The surface covered by this nanobody is a patch of helices and loops on a predicted esterase from the Terrabacteria group, where exposed hydrophobic side chains lie beside charged ones. Every structure and binding effect described here was computed, and none was measured.

Target sequence: MEMMSYFMEEVYRGSNPGYGSGDLIIATYGARGDRYAYGTYHEVMEDPENLPTGHRGFKEEVMASMRAELESAEAYEPCGVDFLDSLFRESDSKRAEAMRKALEFMETR

Starting nanobody: QVQLQESGGGLVQAGGSLRLSCAASGSPISRYINTWYRQAPGKQREWVATMLPDGRLVYASSVEGRFTLSRDNAKNTVYLQMNSLKPEDTAVYYCNLLKDYARYWGQGTQVTVSS

Backbone model:
Amino acid sequence: MEMMSYFMEEVYRGSNPGYGSGDLIIATYGARGDRYAYGTYHEVMEDPENLPTGHRGFKEEVMASMRAELESAEAYEPCGVDFLDSLFRESDSKRAEAMRKALEFMETR
Amino acid sequence: QVQLQESGGGLVQAGGSLRLSCAASGSPISRYINTWYRQAPGKQREWVATMLPDGRLVYASSVEGRFTLSRDNAKNTVYLQMNSLKPEDTAVYYCNLLKDYARYWGQGTQVTVSS
Repeated sequence: MEMMSYFMEEVYRGSNPGYGSGDLIIATYGARGDRYAYGTYHEVMEDPENLPTGHRGFKEEVMASMRAELESAEAYEPCGVDFLDSLFRESDSKRAEAMRKALEFMETR
Repeated sequence: QVQLQESGGGLVQAGGSLRLSCAASGSPISRYINTWYRQAPGKQREWVATMLPDGRLVYASSVEGRFTLSRDNAKNTVYLQMNSLKPEDTAVYYCNLLKDYARYWGQGTQVTVSS
């Protein structure tokens, strides 16, 4: 699969300096540049064959997956343990922000 | 990319035991918050237990005292030991890893507890 152009949003760097980036990229591919893939740099650029269903395809399919991820992150249900819920909410908030930015980018495509 | 494979589910009589495994590839499992969830048919997914990277363990009240999390870093695997199983524990059990904004899920393993 040949990736030709992409959007990059650096959503998070890991708390450990040697850890991989928490980046989110969007790449386009196909002869007409009308198919998209999204995920981390490694997932998209180095291992695209293992992307989940909906993380690559035509614009409509990819955007539907992004919207579903955004809804899931915004619909967080607490487990009832305060410090765990704080950690989970922070992670889900970052994921929601990344999906909103990704959807904004896709709207321009 | 982190990939997870759950195993160890099955059919067991009430009062019995099972040990679930969650094997990770692509990254050291000890760097992640590991959480087990379960989902019975027609119900919302329920939080079961969490292991923090430093080894701290937290359990839902419904399983505390019966379920035990452990980790084998050399095998890059987390275990959920389930003792004194009840029919109410019947569900698909999912392993989840979380670090920063990234969540990774396994495909789930079925646990069925008969009366």

Numbering runs sequentially along each chain, without an antibody scheme. Initially, the binder's framework Trp47 and CDR2 residues Thr50, Leu52 and Val58 covered the target's hydrophobic Cys79, Val81, Phe83 and Leu84, while CDR3 followed the target from Phe88 to Arg95. Each trial altered the best design so far, called the reference.

Trial 1 combined Tyr32→Ile in CDR1 with Lys99→Asn in CDR3, and computed binding went down. Tyr32 had no stable contact and Lys99 only grazed the target's Tyr19, so the contacts do not explain why the variant could not be placed reliably.

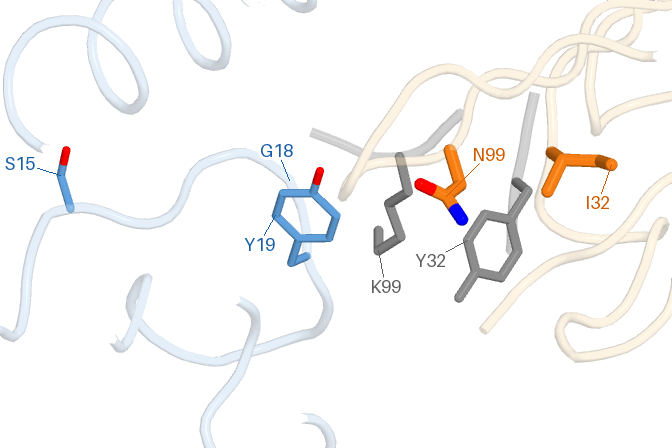
Lys99→Asn and Tyr32→Ile near target Ser15, Gly18 and Tyr19, with old side chains gray, new ones orange and target residues blue. Here and below, any dashes link polar atoms that lie close in one sampled model; the text counts only contacts that most of the models share.

In trial 2, Leu98→Asn and Tyr101→His were predicted to destabilize the complex. Leu98 had rested on the target's Phe88, and Tyr101 against its Lys94 and Arg95. The variant's position was uncertain, but polar asparagine is plausibly a poorer partner than leucine for a phenyl ring.

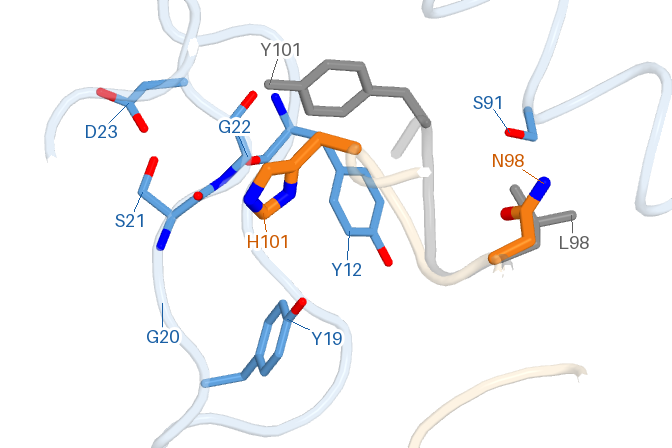
Leu98→Asn and Tyr101→His, overlaid on the reference pose near target Tyr12, Ser21 and Ser91.

Asp100→Arg and Arg103→Lys lowered computed binding in trial 3. Asp100 had made a backbone hydrogen bond to the target's Ser91, and Arg103 a salt bridge to its Asp92. No dependable structure emerged, though added positive charge may sit poorly near the target's Lys94 and Arg95.

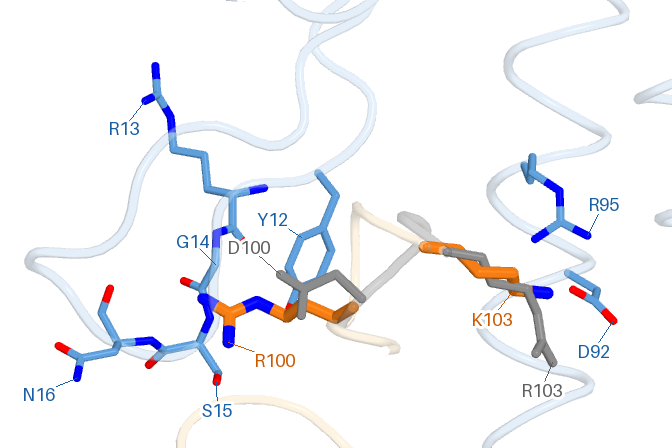
Asp100→Arg and Arg103→Lys, overlaid on the reference pose near target Arg13, Asp92 and Arg95.

Trial 4 paired Arg31→Leu with Asp100→Thr and left computed binding about level. Position 31 had no lasting contact either way. Thr100 lost the hydrogen bond to target Ser91, while the binder's Lys99 gained a salt bridge to target Glu43, and its Gln1 and Tyr101 met target Thr53 and Ala98. These shifts may have cancelled out, and the starting design remained the reference.

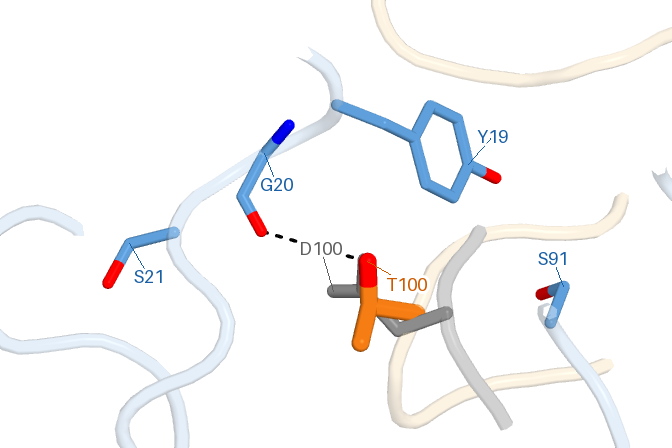
Asp100→Thr near target Tyr19, Gly20, Ser21 and Ser91, with the old binder overlaid on the new pose.

With Val58→Ser and Tyr104→Asn in trial 5, computed binding fell. Val58 had nestled among the target's Val81, Phe83 and Leu84, whereas Tyr104 had no consistent partner. The new contacts were unresolved, but a small polar serine would probably cover that greasy patch poorly.

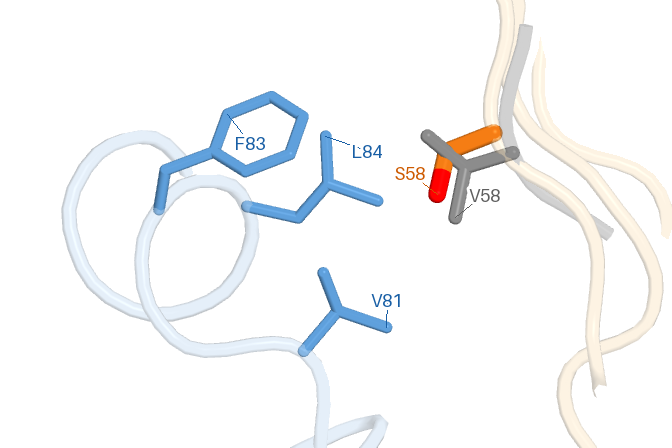
Val58→Ser beside target Val81, Phe83 and Leu84.

Trial 6, Leu52→Trp with Tyr104→Lys, was predicted to destabilize the complex. Of the original pair, only Leu52 had steadily touched the target, at Phe83. Tryptophan may be too bulky there, although no reliable model was available to show it.

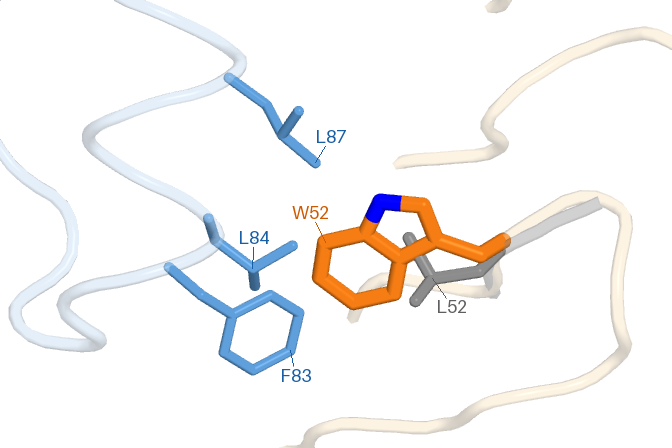
Leu52→Trp, superimposed on the reference pose beside target Phe83, Leu84 and Leu87.

Thr50→Leu and Asp100→Gln sent computed binding down in trial 7. Thr50 had lain against the target's Leu84, and Asp100 had bonded to its Ser91. Both replacements are larger and might have disturbed the fit, but their contacts could not be established.

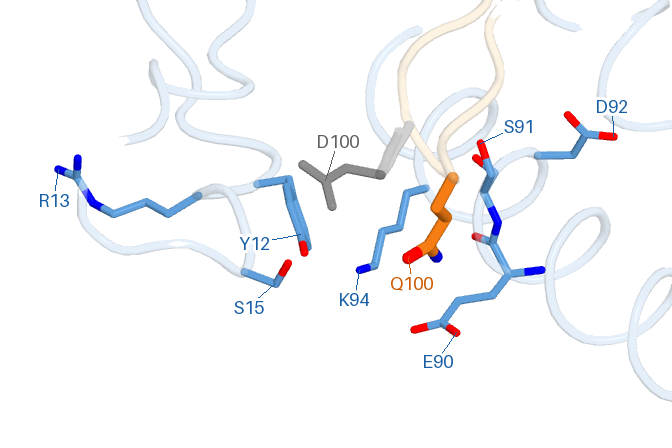
Asp100→Gln, superimposed on the reference pose near target Glu90, Ser91 and Lys94.

Trial 8 introduced Thr35→Tyr and Lys99→Val, and computed binding dropped. The original residues had merely brushed the target's Phe88 and Tyr19, respectively. With the variant's placement unclear, crowding by the tyrosine ring is only a guess.

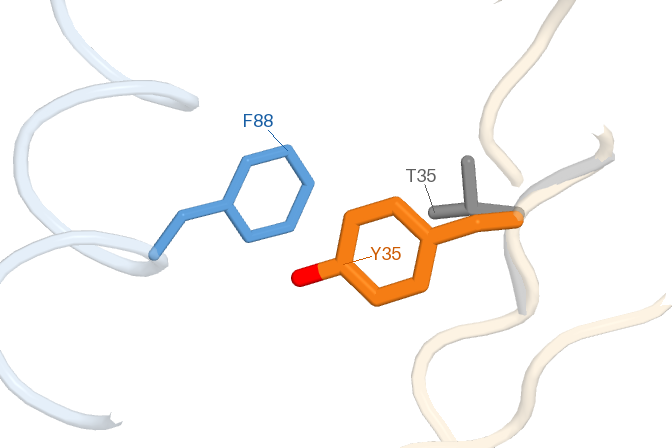
Thr35→Tyr, overlaid on the reference pose beside target Phe88.

In trial 9, Tyr32→Glu and Thr50→Leu were predicted to destabilize the complex. Tyr32 had lacked a regular partner, and again a variant with leucine replacing the threonine beside target Leu84 found no convincing position. That suggests limited room, though Thr50→Leu was not tested alone.

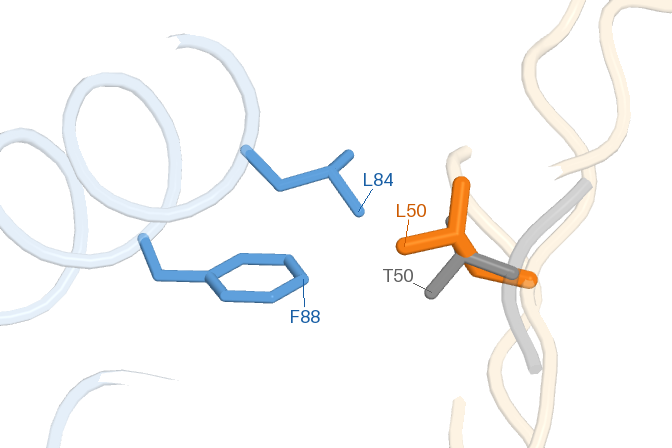
Thr50→Leu, overlaid on the reference pose beside target Leu84 and Phe88.

Trial 10 brought Thr50→Phe together with Tyr101→His, and computed binding declined. The changes affected packing on target Leu84 and on target Lys94 and Arg95, leaving no trustworthy arrangement. Excess bulk at 50 or a smaller, more polar ring at 101 could be responsible.

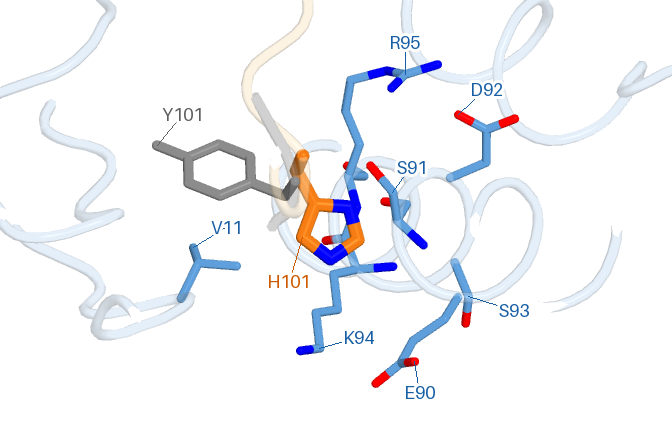
Tyr101→His, superimposed on the reference pose near target Ser91, Lys94 and Arg95.

In trial 11, Arg31→Asp and Tyr101→Phe were predicted to stabilize the complex. Phe101 kept tyrosine's packing on the target's Lys94 but not on its Arg95, and position 31 still made no steady contact. Dropping the hydroxyl may suit lysine's hydrocarbon stem, or the shift in overall charge may have helped; the contacts do not settle it. Both changes entered the reference.

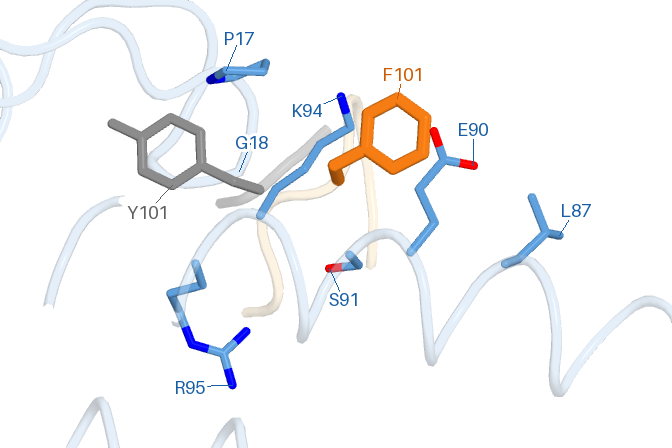
Tyr101→Phe near target Ser91, Lys94 and Arg95.

Pro28→Ser and Asp31→Gly, both in CDR1, reduced computed binding in trial 12. Neither position engaged the target before or after. Elsewhere, the binder's Leu98 reached target Leu87 and its Arg103 was no longer close to target Arg95, neither of which explains a loss. Removing proline and adding glycine may have loosened the loop.

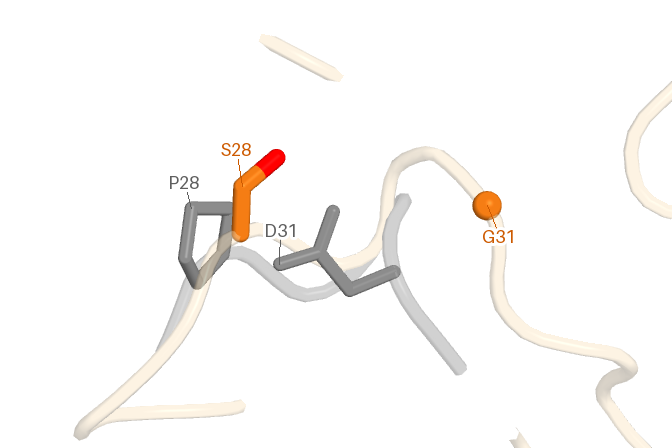
Pro28→Ser and Asp31→Gly, with no target residue close enough to draw.

Trial 13 tested Val58→Ala with Asp100→Glu, and computed binding fell sharply. In the reference, Val58 covered the target's Val81, Phe83 and Leu84, while Asp100 now only skimmed its Gly20 and Ser21. The variant could not be positioned with confidence, but alanine would offer less hydrophobic surface.

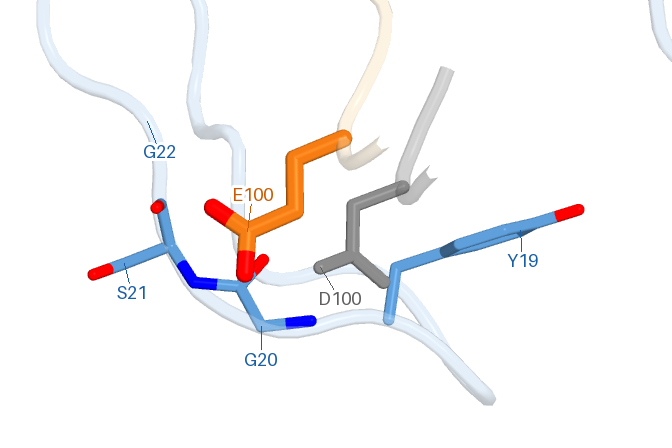
Asp100→Glu beside target Tyr19, Gly20, Ser21 and Gly22.

Val58→Met and Asp100→Thr, in trial 14, were predicted to destabilize the complex greatly. The same contacts were at stake, and no clear binding mode emerged. Methionine preserves hydrophobic character and Thr100 had appeared in a neutral pair earlier, so the cause is uncertain.

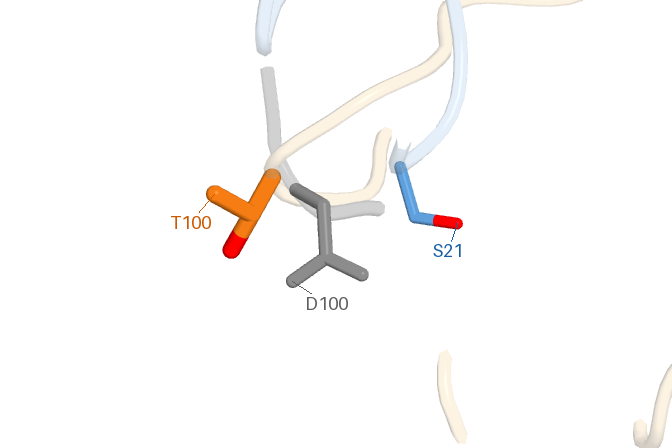
Asp100→Thr, overlaid on the reference pose beside target Ser21.

Trial 15 combined Ala102→Trp with Arg103→Ser, and computed binding rose sharply. Where alanine had made no lasting contact, Trp102 lay against the target's Leu24, Tyr38, Gly39 and Thr40 and hydrogen-bonded to the backbone of its Asp23. Tryptophan's broad ring and NH donor appear well matched to that site. Ser103 gave up the salt bridge to target Asp92 but also removed a positive charge near target Arg95. Both changes were carried forward.

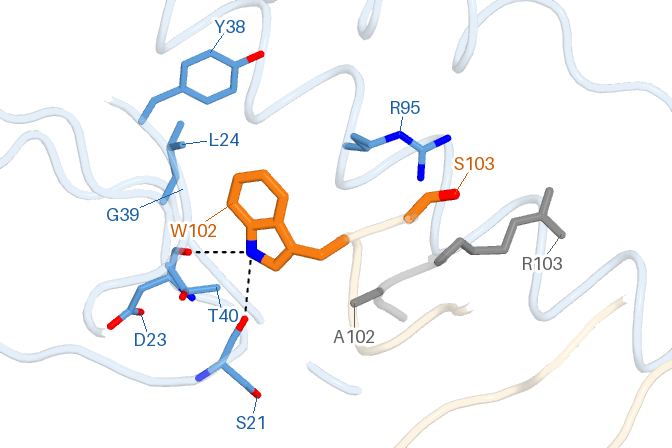
Ala102→Trp and Arg103→Ser with target Asp23, Leu24, Tyr38, Thr40 and Arg95.

With Arg56→Ser and Trp102→Ala in trial 16, computed binding went far down. Arg56 had leaned on the target's Phe83, and Trp102 had occupied the site around its Leu24 and Tyr38. The variant had no reliable placement, which fits an anchoring role for tryptophan, although losing Arg56 may also have mattered.

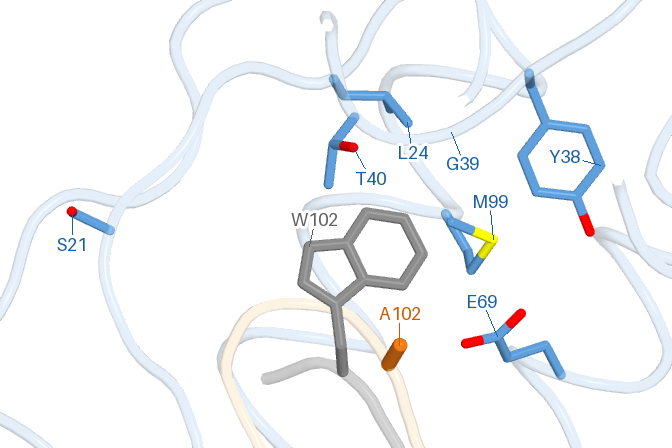
Trp102→Ala near target Leu24, Tyr38, Thr40 and Met99.

Trial 17, Val58→Met with Leu98→Arg, was predicted to stabilize the complex. Arg98 still lay against the target's Phe88 and added a salt bridge to its Asp92, despite the nearby positive charge of target Arg95. Arginine's long stem and charged tip plausibly suit this boundary between greasy and polar surface. Met58 held target Phe83 and Leu84 but lost Val81.

Elsewhere, the binder's Ile33 gained packing on target Phe88, and its Phe101 on target Gly20 and Ser21, while its Gln1 and Arg56 lost their contacts. Both changes joined the reference, so Met58 fared differently here than in trial 14, where its partner change and background differed.

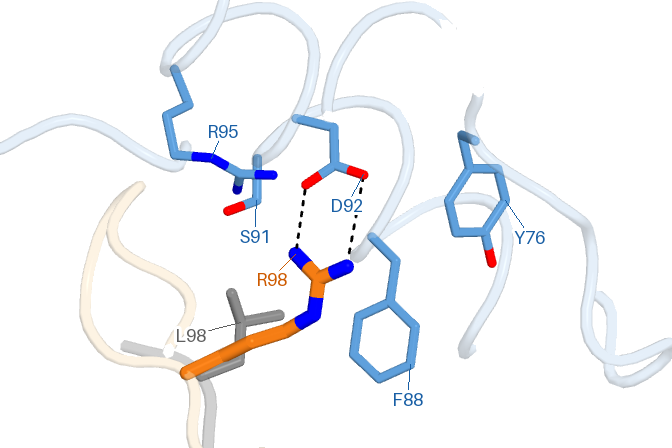
Leu98→Arg among target Phe88, Ser91, Asp92 and Arg95.

In trial 18, Leu52→Trp and Arg98→His lowered computed binding steeply. Leu52 had touched the target's Phe83, and Arg98 its Phe88 and Asp92. The new geometry was uncertain, but shorter, mostly neutral histidine would be unlikely to keep the salt bridge, and tryptophan may again have crowded position 52.

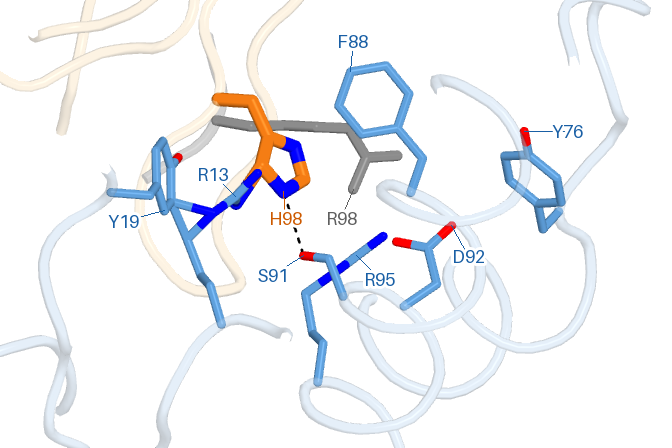
Arg98→His near target Phe88, Asp92 and Arg95.

The best design overall came from trial 17, with computed binding far above that of the start. It carried Arg31→Asp, Val58→Met, Leu98→Arg, Tyr101→Phe, Ala102→Trp and Arg103→Ser, and its interface was predicted with confidence.

Final nanobody: QVQLQESGGGLVQAGGSLRLSCAASGSPISDYINTWYRQAPGKQREWVATMLPDGRLMYASSVEGRFTLSRDNAKNTVYLQMNSLKPEDTAVYYCNLRKDFWSYWGQGTQVTVSS

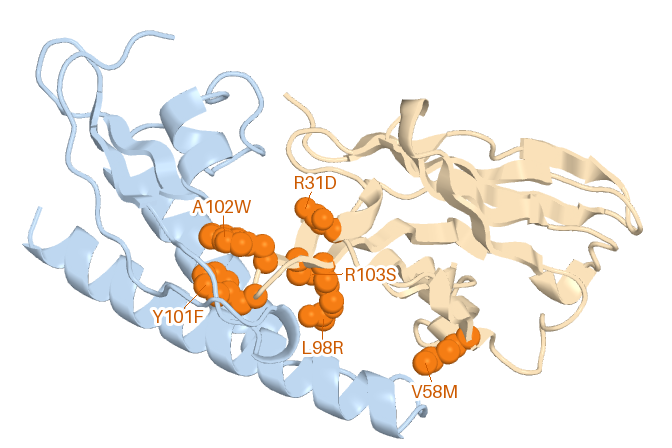
The whole final complex, with the target pale blue, the binder pale orange and side chains that differ from the start as orange spheres.

The predictions favor a binder that covers the target's hydrophobic stretch from Cys79 to Phe88 using Ile33, Trp47, a compact Thr50, Leu52 and a nonpolar valine or methionine at 58. In CDR3, they favor arginine at 98 to span target Phe88 and Asp92, phenylalanine at 101 between the target's Gly20 loop and Lys94 helix, and tryptophan at 102 against target Leu24 and Tyr38, accompanied by serine at 103. Polar links completed the final model, from binder Arg45, Asp100 and Tyr104 to target Glu77, Ser91 and Glu43, respectively.

Because changes came in pairs, each single preference remains an inference. With that caution, the predictions argue against larger side chains at binder positions 50, 52 and 100, serine or alanine at 58, asparagine or histidine at 98, histidine at 101, and giving up the tryptophan at 102.